User: What surface does this minibinder cover on its target, the co-chaperone DjlA N-terminal domain-containing protein from Flavobacteriaceae?

Target: MLNSQKFGIELYENLGKLFYAMASTDGNVHTKEIDKLKSYIRTFWLDIDAIEDEYGSDAAFRIEATFDWCLEYEKDADESFKQFQEFYKEHLKLFGSAIKNLVLDTAHAMANSYAGKNKSELILLSKIELLFKDE

Starting binder: SEMKKIYYKEVFNRLTDDQKKRFLKIKKKMKPKMKKAMEKIKNGDSLDKTLDKFLDELYDDVKDFEGLDPNELASALFAILLSDYLKEARQ

The predicted pose of the binder on its target:
């Protein structure tokens, strides 16, 4: 149970890194992508579990907090994706079908929010798809 | 998976009859190229470079569709081609 809470928060932190990589892959993070991520967190991710963070807030808000941290410190998109990829490979059991589908839905929604998907975004989306299929 | 099919159908349904024929010809042409691209990646070629080349061809094929955003057309084709490949490959 304590390990589940720890991995739940870690899951959300690494999702923040992934969605930051998605938003920043072409060099600029656009407000519409940020707004779409916030909308998906409030609409879908809050309902995934009842895990709370150390402040009593829904742990899924850690996605947004980590995304904002990556944005503030101008983290590298490729490195952020690598960190998510490493977490995924070490914690396969956390990624059931519901979580994988919501990750893909969120990433696709972000990519479509500004100007439709460009090549960088399509390549990153395919990396996620292949990662989830190649267990 | 079902969301990608819905998106593909939405894009497809906005096409004229002549555009639908062109779109389906492009899909048929690009299907074996997706398989070849995935085989190259499995054999150690760069995923980024291989898919960039594939996407360049796909964008070039759809850039002349009047009244349509090439990004939407390419995205729809890429999504369904990748989805079909992964289904057939028995992950």
């Amino acid at each position: 149970m304590l390990n589940s809470q720890k991995f739940g928060i870690e899951l959300y932190e690494n999702l923040g890194k992934l969605f930051y990589a998605m938003a920043s892959t072409d060099g600029n993070v656009h407000t519409k992508e940020i707004d779409k991520l916030k909308s998906y967190i409030r609409t879908f991710w809050l309902d995934i579990d009842a895990i709370e963070d150390e402040y009593g807030s829904d742990a899924a808000f850690r996605i947004e907090a980590t995304f904002d941290w990556c944005l503030e410190y101008e983290k590298d998109a490729d490195e952020s994706f690598k960190q998510f990829q490493e977490f995924y490979k070490e914690h396969l059991k956390l990624f059931g079908s519901a979580i994988k589908n919501l990750v893909l839905d969120t990433a696709h929604a972000m990519a479509n929010s500004y100007a439709g998907k460009n090549k960088s975004e399509l390549i990153l989306l395919s990396k996620i798809e292949l990662l989830f299929k190649d267990e | 998976s079902e969301m990608k099919k819905i998106y593909y159908k939405e894009v497809f349904n906005r096409l004229t009859d002549d555009q639908k024929k062109r779109f389906l010809k492009i899909k048929k042409k690009m299907k074996p190229k997706m398989k070849k691209a995935m085989e190259k990646i499995k054999n150690g070629d760069s995923l980024d470079k291989t898919l960039d080349k594939f996407l360049d061809e796909l964008y070039d094929d759809v850039k002349d569709f009047e009244g349509l955003d090439p990004n939407e057309l390419a995205s729809a084709l890429f999504a369904i081609l990748l989805s079909d490949y992964l289904k057939e490959a028995r992950q």

Expert: It covers a mostly helical surface where the target's hydrophobic L122, I123 and L130 lie among charged residues such as K119, K127 and E129. Binder helices 3 and 4 supply most of the contacts. All structures and binding effects here are computed, and only experiments could confirm them.

User: What does L82Y do in binder helix 4?

Expert: L82Y is predicted to impair binding. The leucine rests against target S126 and E129, whereas the tyrosine lies against L130. Binder L47 also gains contact with target L130, and binder N71 with target K117, but the larger ring probably fits this spot less well. The start remains the working design.

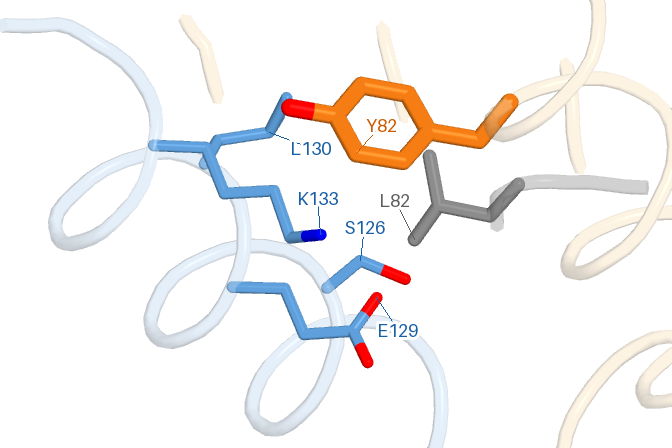
Binder L82Y beside target S126, E129, L130 and K133, with the old side chain gray, the new one orange and target residues blue. In every panel, a dashed line is a polar contact in that particular model; the discussion ignores those that don't recur across predictions.

User: And Q91L, at the binder's C-terminus?

Expert: Q91L leaves predicted binding about the same and is not kept. The glutamine has no consistent partner, and the leucine only grazes target K133 and D134, apparently burying too little surface to matter.

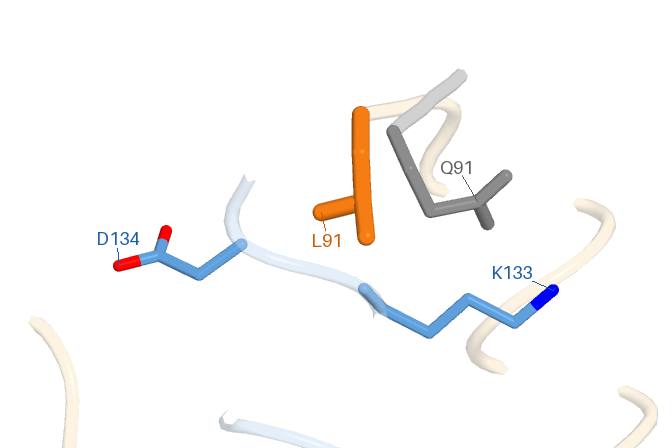
Binder Q91L with target K133 and D134.

User: How does L55N in helix 3 fare?

Expert: L55N is predicted to destabilize the complex severely. The leucine nestles against target K119, L122 and I123, while the variant has no reliably modelled position on the target. A polar amide is probably a poor match for this hydrophobic patch, so leucine stays.

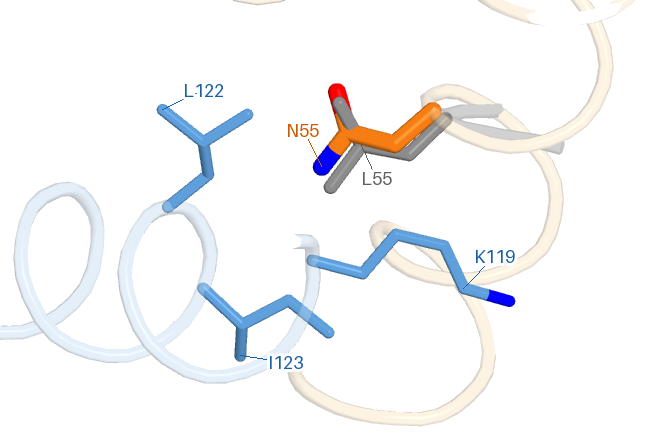
Binder L55N, overlaid on the earlier design's pose, with target K119, L122 and I123.

User: What about D56E together with L86Y?

Expert: The D56E and L86Y variant is a far poorer predicted binder and is set aside. In the working design, D56 on helix 3 forms a salt bridge with target K119, and L86 on helix 4 leans on target K133. No dependable arrangement emerges for the variant. Either larger side chain might be hard to accommodate, but this trial cannot separate them.

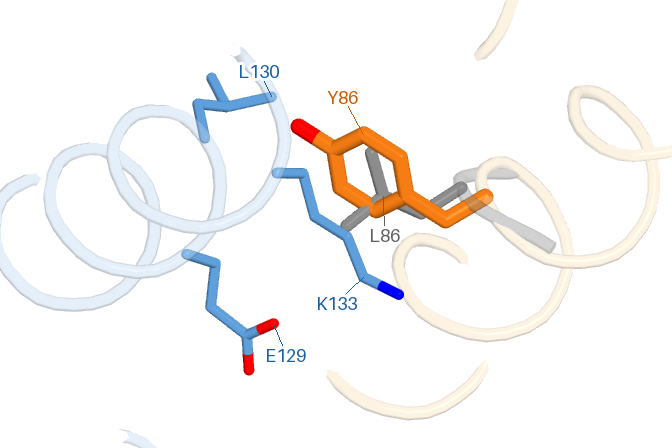
Binder L86Y, overlaid on the earlier design's pose, with target E129, L130 and K133.

User: And L47F with L55K, both in helix 3?

Expert: L47F with L55K underperforms badly in silico, and neither is kept. Binder L47 normally touches target K127, but the variant's binding geometry is uncertain. L55K would put a positive charge by the target's hydrophobic patch and its K119. That explanation agrees with L55N, although the phenylalanine may contribute too.

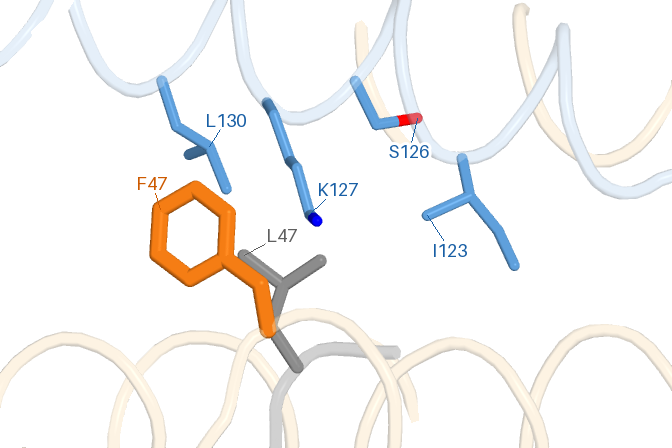
Binder L47F with target I123, S126, K127 and L130.

User: What happens with K4P and R90S?

Expert: K4P with R90S is predicted to improve binding greatly. In helix 1, the lysine's salt bridge to target E129 gives way to a proline resting on target H108. Binder M3 now meets H108 too, while binder S1 touches target L104 and makes a backbone hydrogen bond to N101. In helix 4, R90 has no regular partner and S90 merely brushes target K133.

Proline is often tolerated in a helix's first turn, and its rigidity may help seat the N-terminus, though this trial alone cannot assign the credit. Both changes enter the working design.

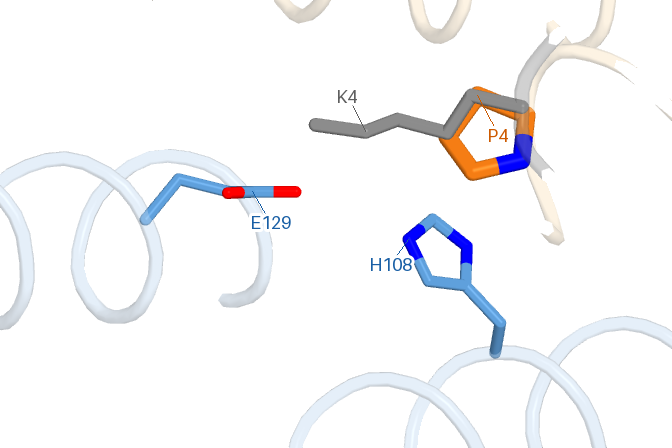
Binder K4P with target H108 and E129.

User: What do S75N and L86E do in helix 4?

Expert: Together, S75N and L86E are predicted to impair binding sharply, so both are dropped. The asparagine still touches target L122 but lacks the serine's hydrogen bond to the K117 backbone. The glutamate keeps the leucine's contact with target K133, but brings a negative charge close to E129, where the leucine packs. Binder F78 also loses target S126. Charge repulsion and the missing hydrogen bond are both plausible causes.

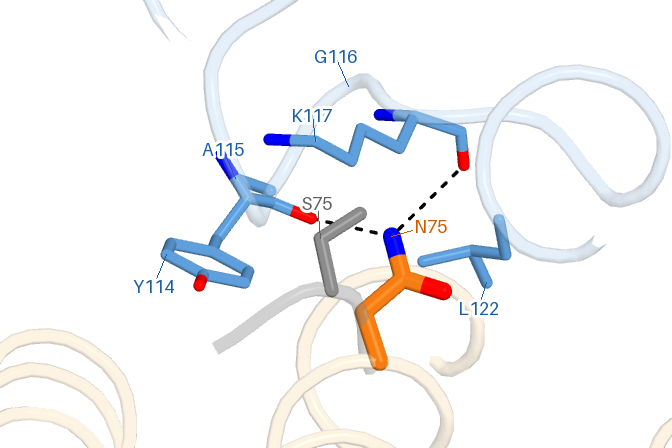
Binder S75N with target Y114, A115, G116, K117 and L122.

User: How about P4Q?

Expert: P4Q makes a much poorer predicted binder. The glutamine still lies against target H108 and even hydrogen-bonds to it. However, binder M3 loses H108, and binder S1 loses its hold on target N101 and L104. Since S90 is unchanged, this suggests that proline matters by positioning its neighbours. P4 stays.

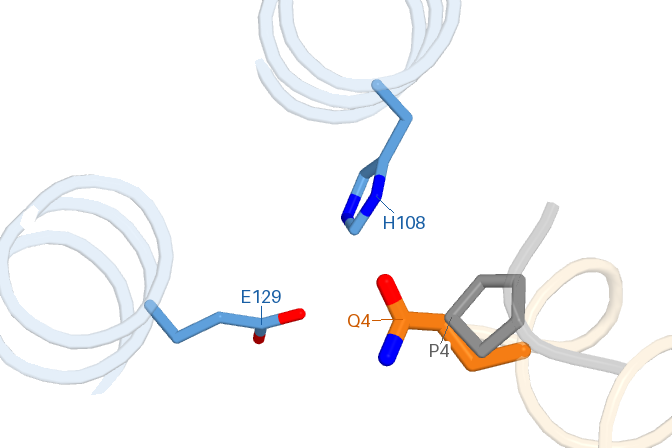
Binder P4Q with target H108 and E129.

User: What does D48E do in helix 3?

Expert: D48E performs about the same in silico. Either acid forms a salt bridge with target K127, and the glutamate's extra packing against that lysine brings no evident benefit. The working design keeps aspartate.

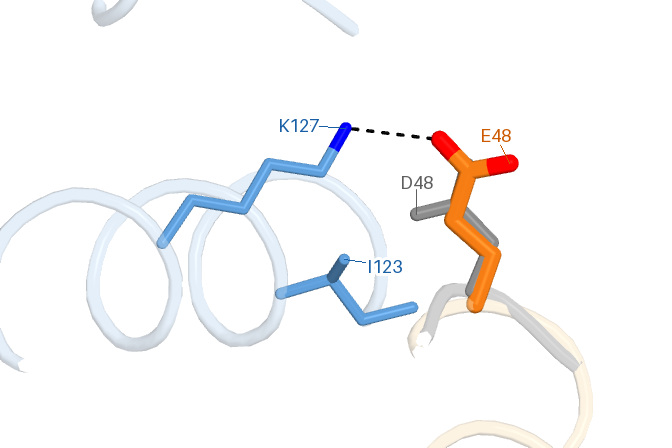
Binder D48E with target I123 and K127.

User: And E2Q with D52H?

Expert: Predicted binding is essentially unchanged by E2Q with D52H, and neither is carried forward. Binder position 2, in helix 1, only skims target D105 either way. In helix 3, the histidine trades the aspartate's salt bridge with target K119 for packing against K119 and I123, which may compensate.

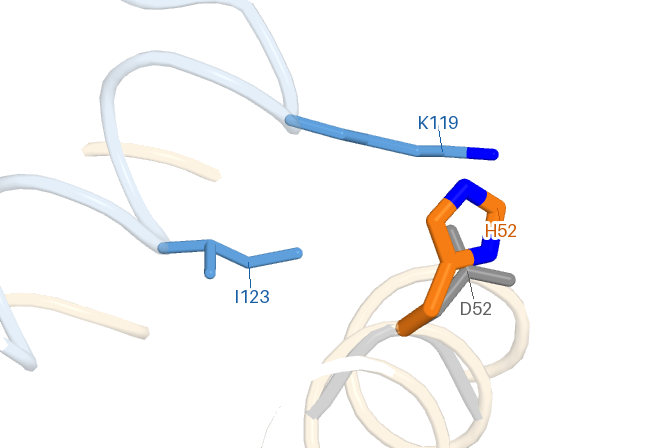
Binder D52H with target K119 and I123.

User: How does L55I fare?

Expert: L55I has little effect on predicted binding, so leucine remains. The isoleucine holds target K119 and L122 but loses I123, and binder Y59 slips off target K119. Set beside the asparagine and lysine variants, this suggests that hydrophobic character matters more here than exact shape.

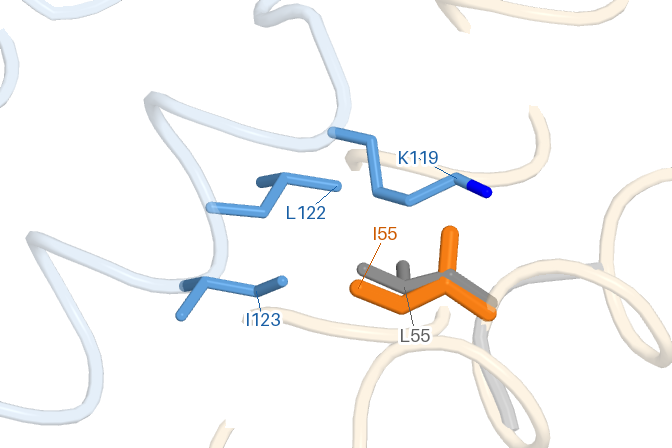
Binder L55I with target K119, L122 and I123.

User: What about A79R in helix 4?

Expert: A79R is predicted to stabilize the complex. The alanine hardly reaches target H108. The arginine hydrogen-bonds to that residue's backbone and side chain and to target N112, while lying along H108, L122 and L125. Binder N71 also picks up target A115. Arginine seems to suit this mixed surface, with a hydrocarbon stem for the leucines and a tip that donates hydrogen bonds. It joins the working design.

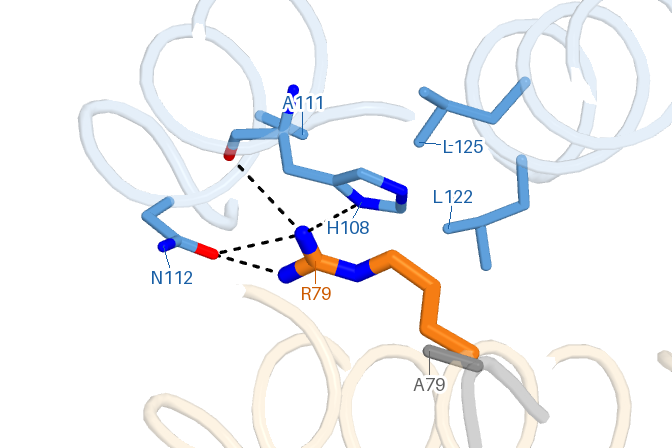
Binder A79R with target H108, A111, N112, L122 and L125.

User: And D56P with Y59R, in helix 3?

Expert: D56P with Y59R is predicted to destabilize the complex greatly, and neither is kept. Both original residues engage target K119, the aspartate through a salt bridge and the tyrosine through packing. The variant cannot be placed on the target with confidence. Proline may distort the helix, and arginine may repel that lysine, but their effects cannot be told apart.

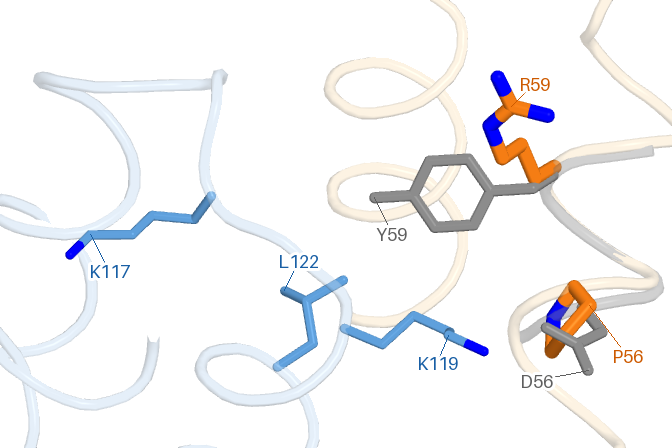
Binder Y59R and D56P, overlaid on the earlier design's pose, with target K117, K119 and L122.

User: What does S1N do at the binder's N-terminus?

Expert: S1N underperforms in silico, so serine stays. Both residues touch target L104 and hydrogen-bond to D105. The serine bonds to target N101 through its own backbone, whereas the asparagine bonds to the backbone of N101. Such similar contacts do not clearly explain the decline.

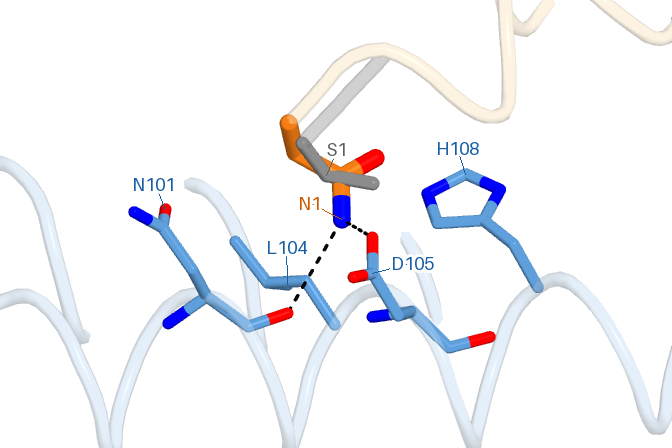
Binder S1N with target N101, L104, D105 and H108.

User: How about M3I with S75W?

Expert: M3I with S75W gives a far poorer predicted binder and is set aside. The isoleucine keeps the methionine's contacts with target D105, H108 and A109. The serine here touches target L122, and the tryptophan adds A111, K117, E121 and a hydrogen bond to the N118 backbone.

Elsewhere, binder Y7 shifts from target N112 to K117, binder S1 loses its backbone bond to target N101, and binder D52 loses its packing against target K119. The bulky ring may push the binder out of position, though a cost from the branched isoleucine cannot be excluded.

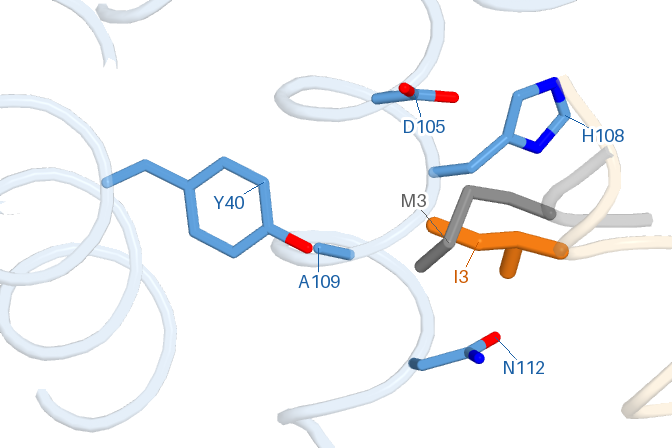
Binder M3I with target Y40, D105, H108, A109 and N112.

User: What happens with Y59Q and R79N?

Expert: Y59Q with R79N is predicted to impair binding, and the working design stands. The glutamine scarcely reaches target K119, on which the tyrosine rests. The asparagine touches target H108 but lacks the arginine's hydrogen bonds and its reach to L122 and L125. Binder N71 also loses target A115. Either smaller side chain could account for the decline.

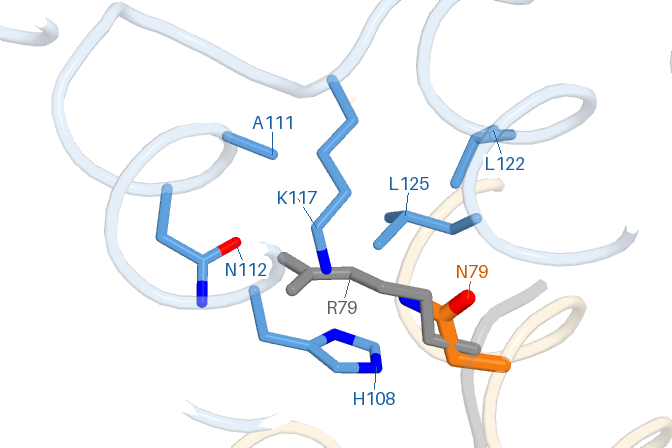
Binder R79N with target H108, A111, N112, K117, L122 and L125.

User: Which design ranks best overall, and what does this target want from a binder?

Expert: The best carries K4P, A79R and R90S. It is a far better predicted binder than the start, and its interface is modelled with confidence.

Best design: SEMPKIYYKEVFNRLTDDQKKRFLKIKKKMKPKMKKAMEKIKNGDSLDKTLDKFLDELYDDVKDFEGLDPNELASALFRILLSDYLKEASQ

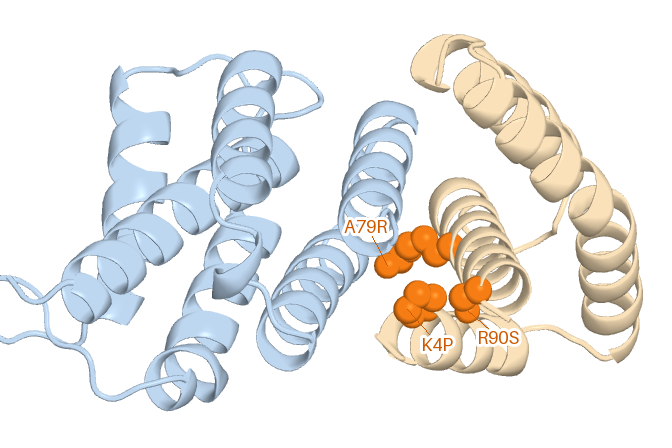
The whole final complex, with the target pale blue, the binder pale orange and the side chains that differ from the start as orange spheres.

The predictions favor a hydrophobic centre, with leucine or isoleucine at binder position 55 against target K119 and L122. Alongside it, binder F78, L82 and L86 follow the target helix from L122 to K133. Binder acids at 48 and 56 pair with target K127 and K119, while position 52 appears to accept packing in place of a salt bridge.

Around target H108, they favor a long hydrogen-bond donor, arginine, at binder position 79. They also favor serine at binder position 1 and proline at 4, which appears to settle the N-terminus against target N101, L104 and H108.

They argue against a polar residue at binder position 55 and tyrosine at 82. With less certainty, because the changes come in pairs, they also disfavor larger residues at 75, acid or tyrosine at 86, proline at 56 and added positive charge near target K119.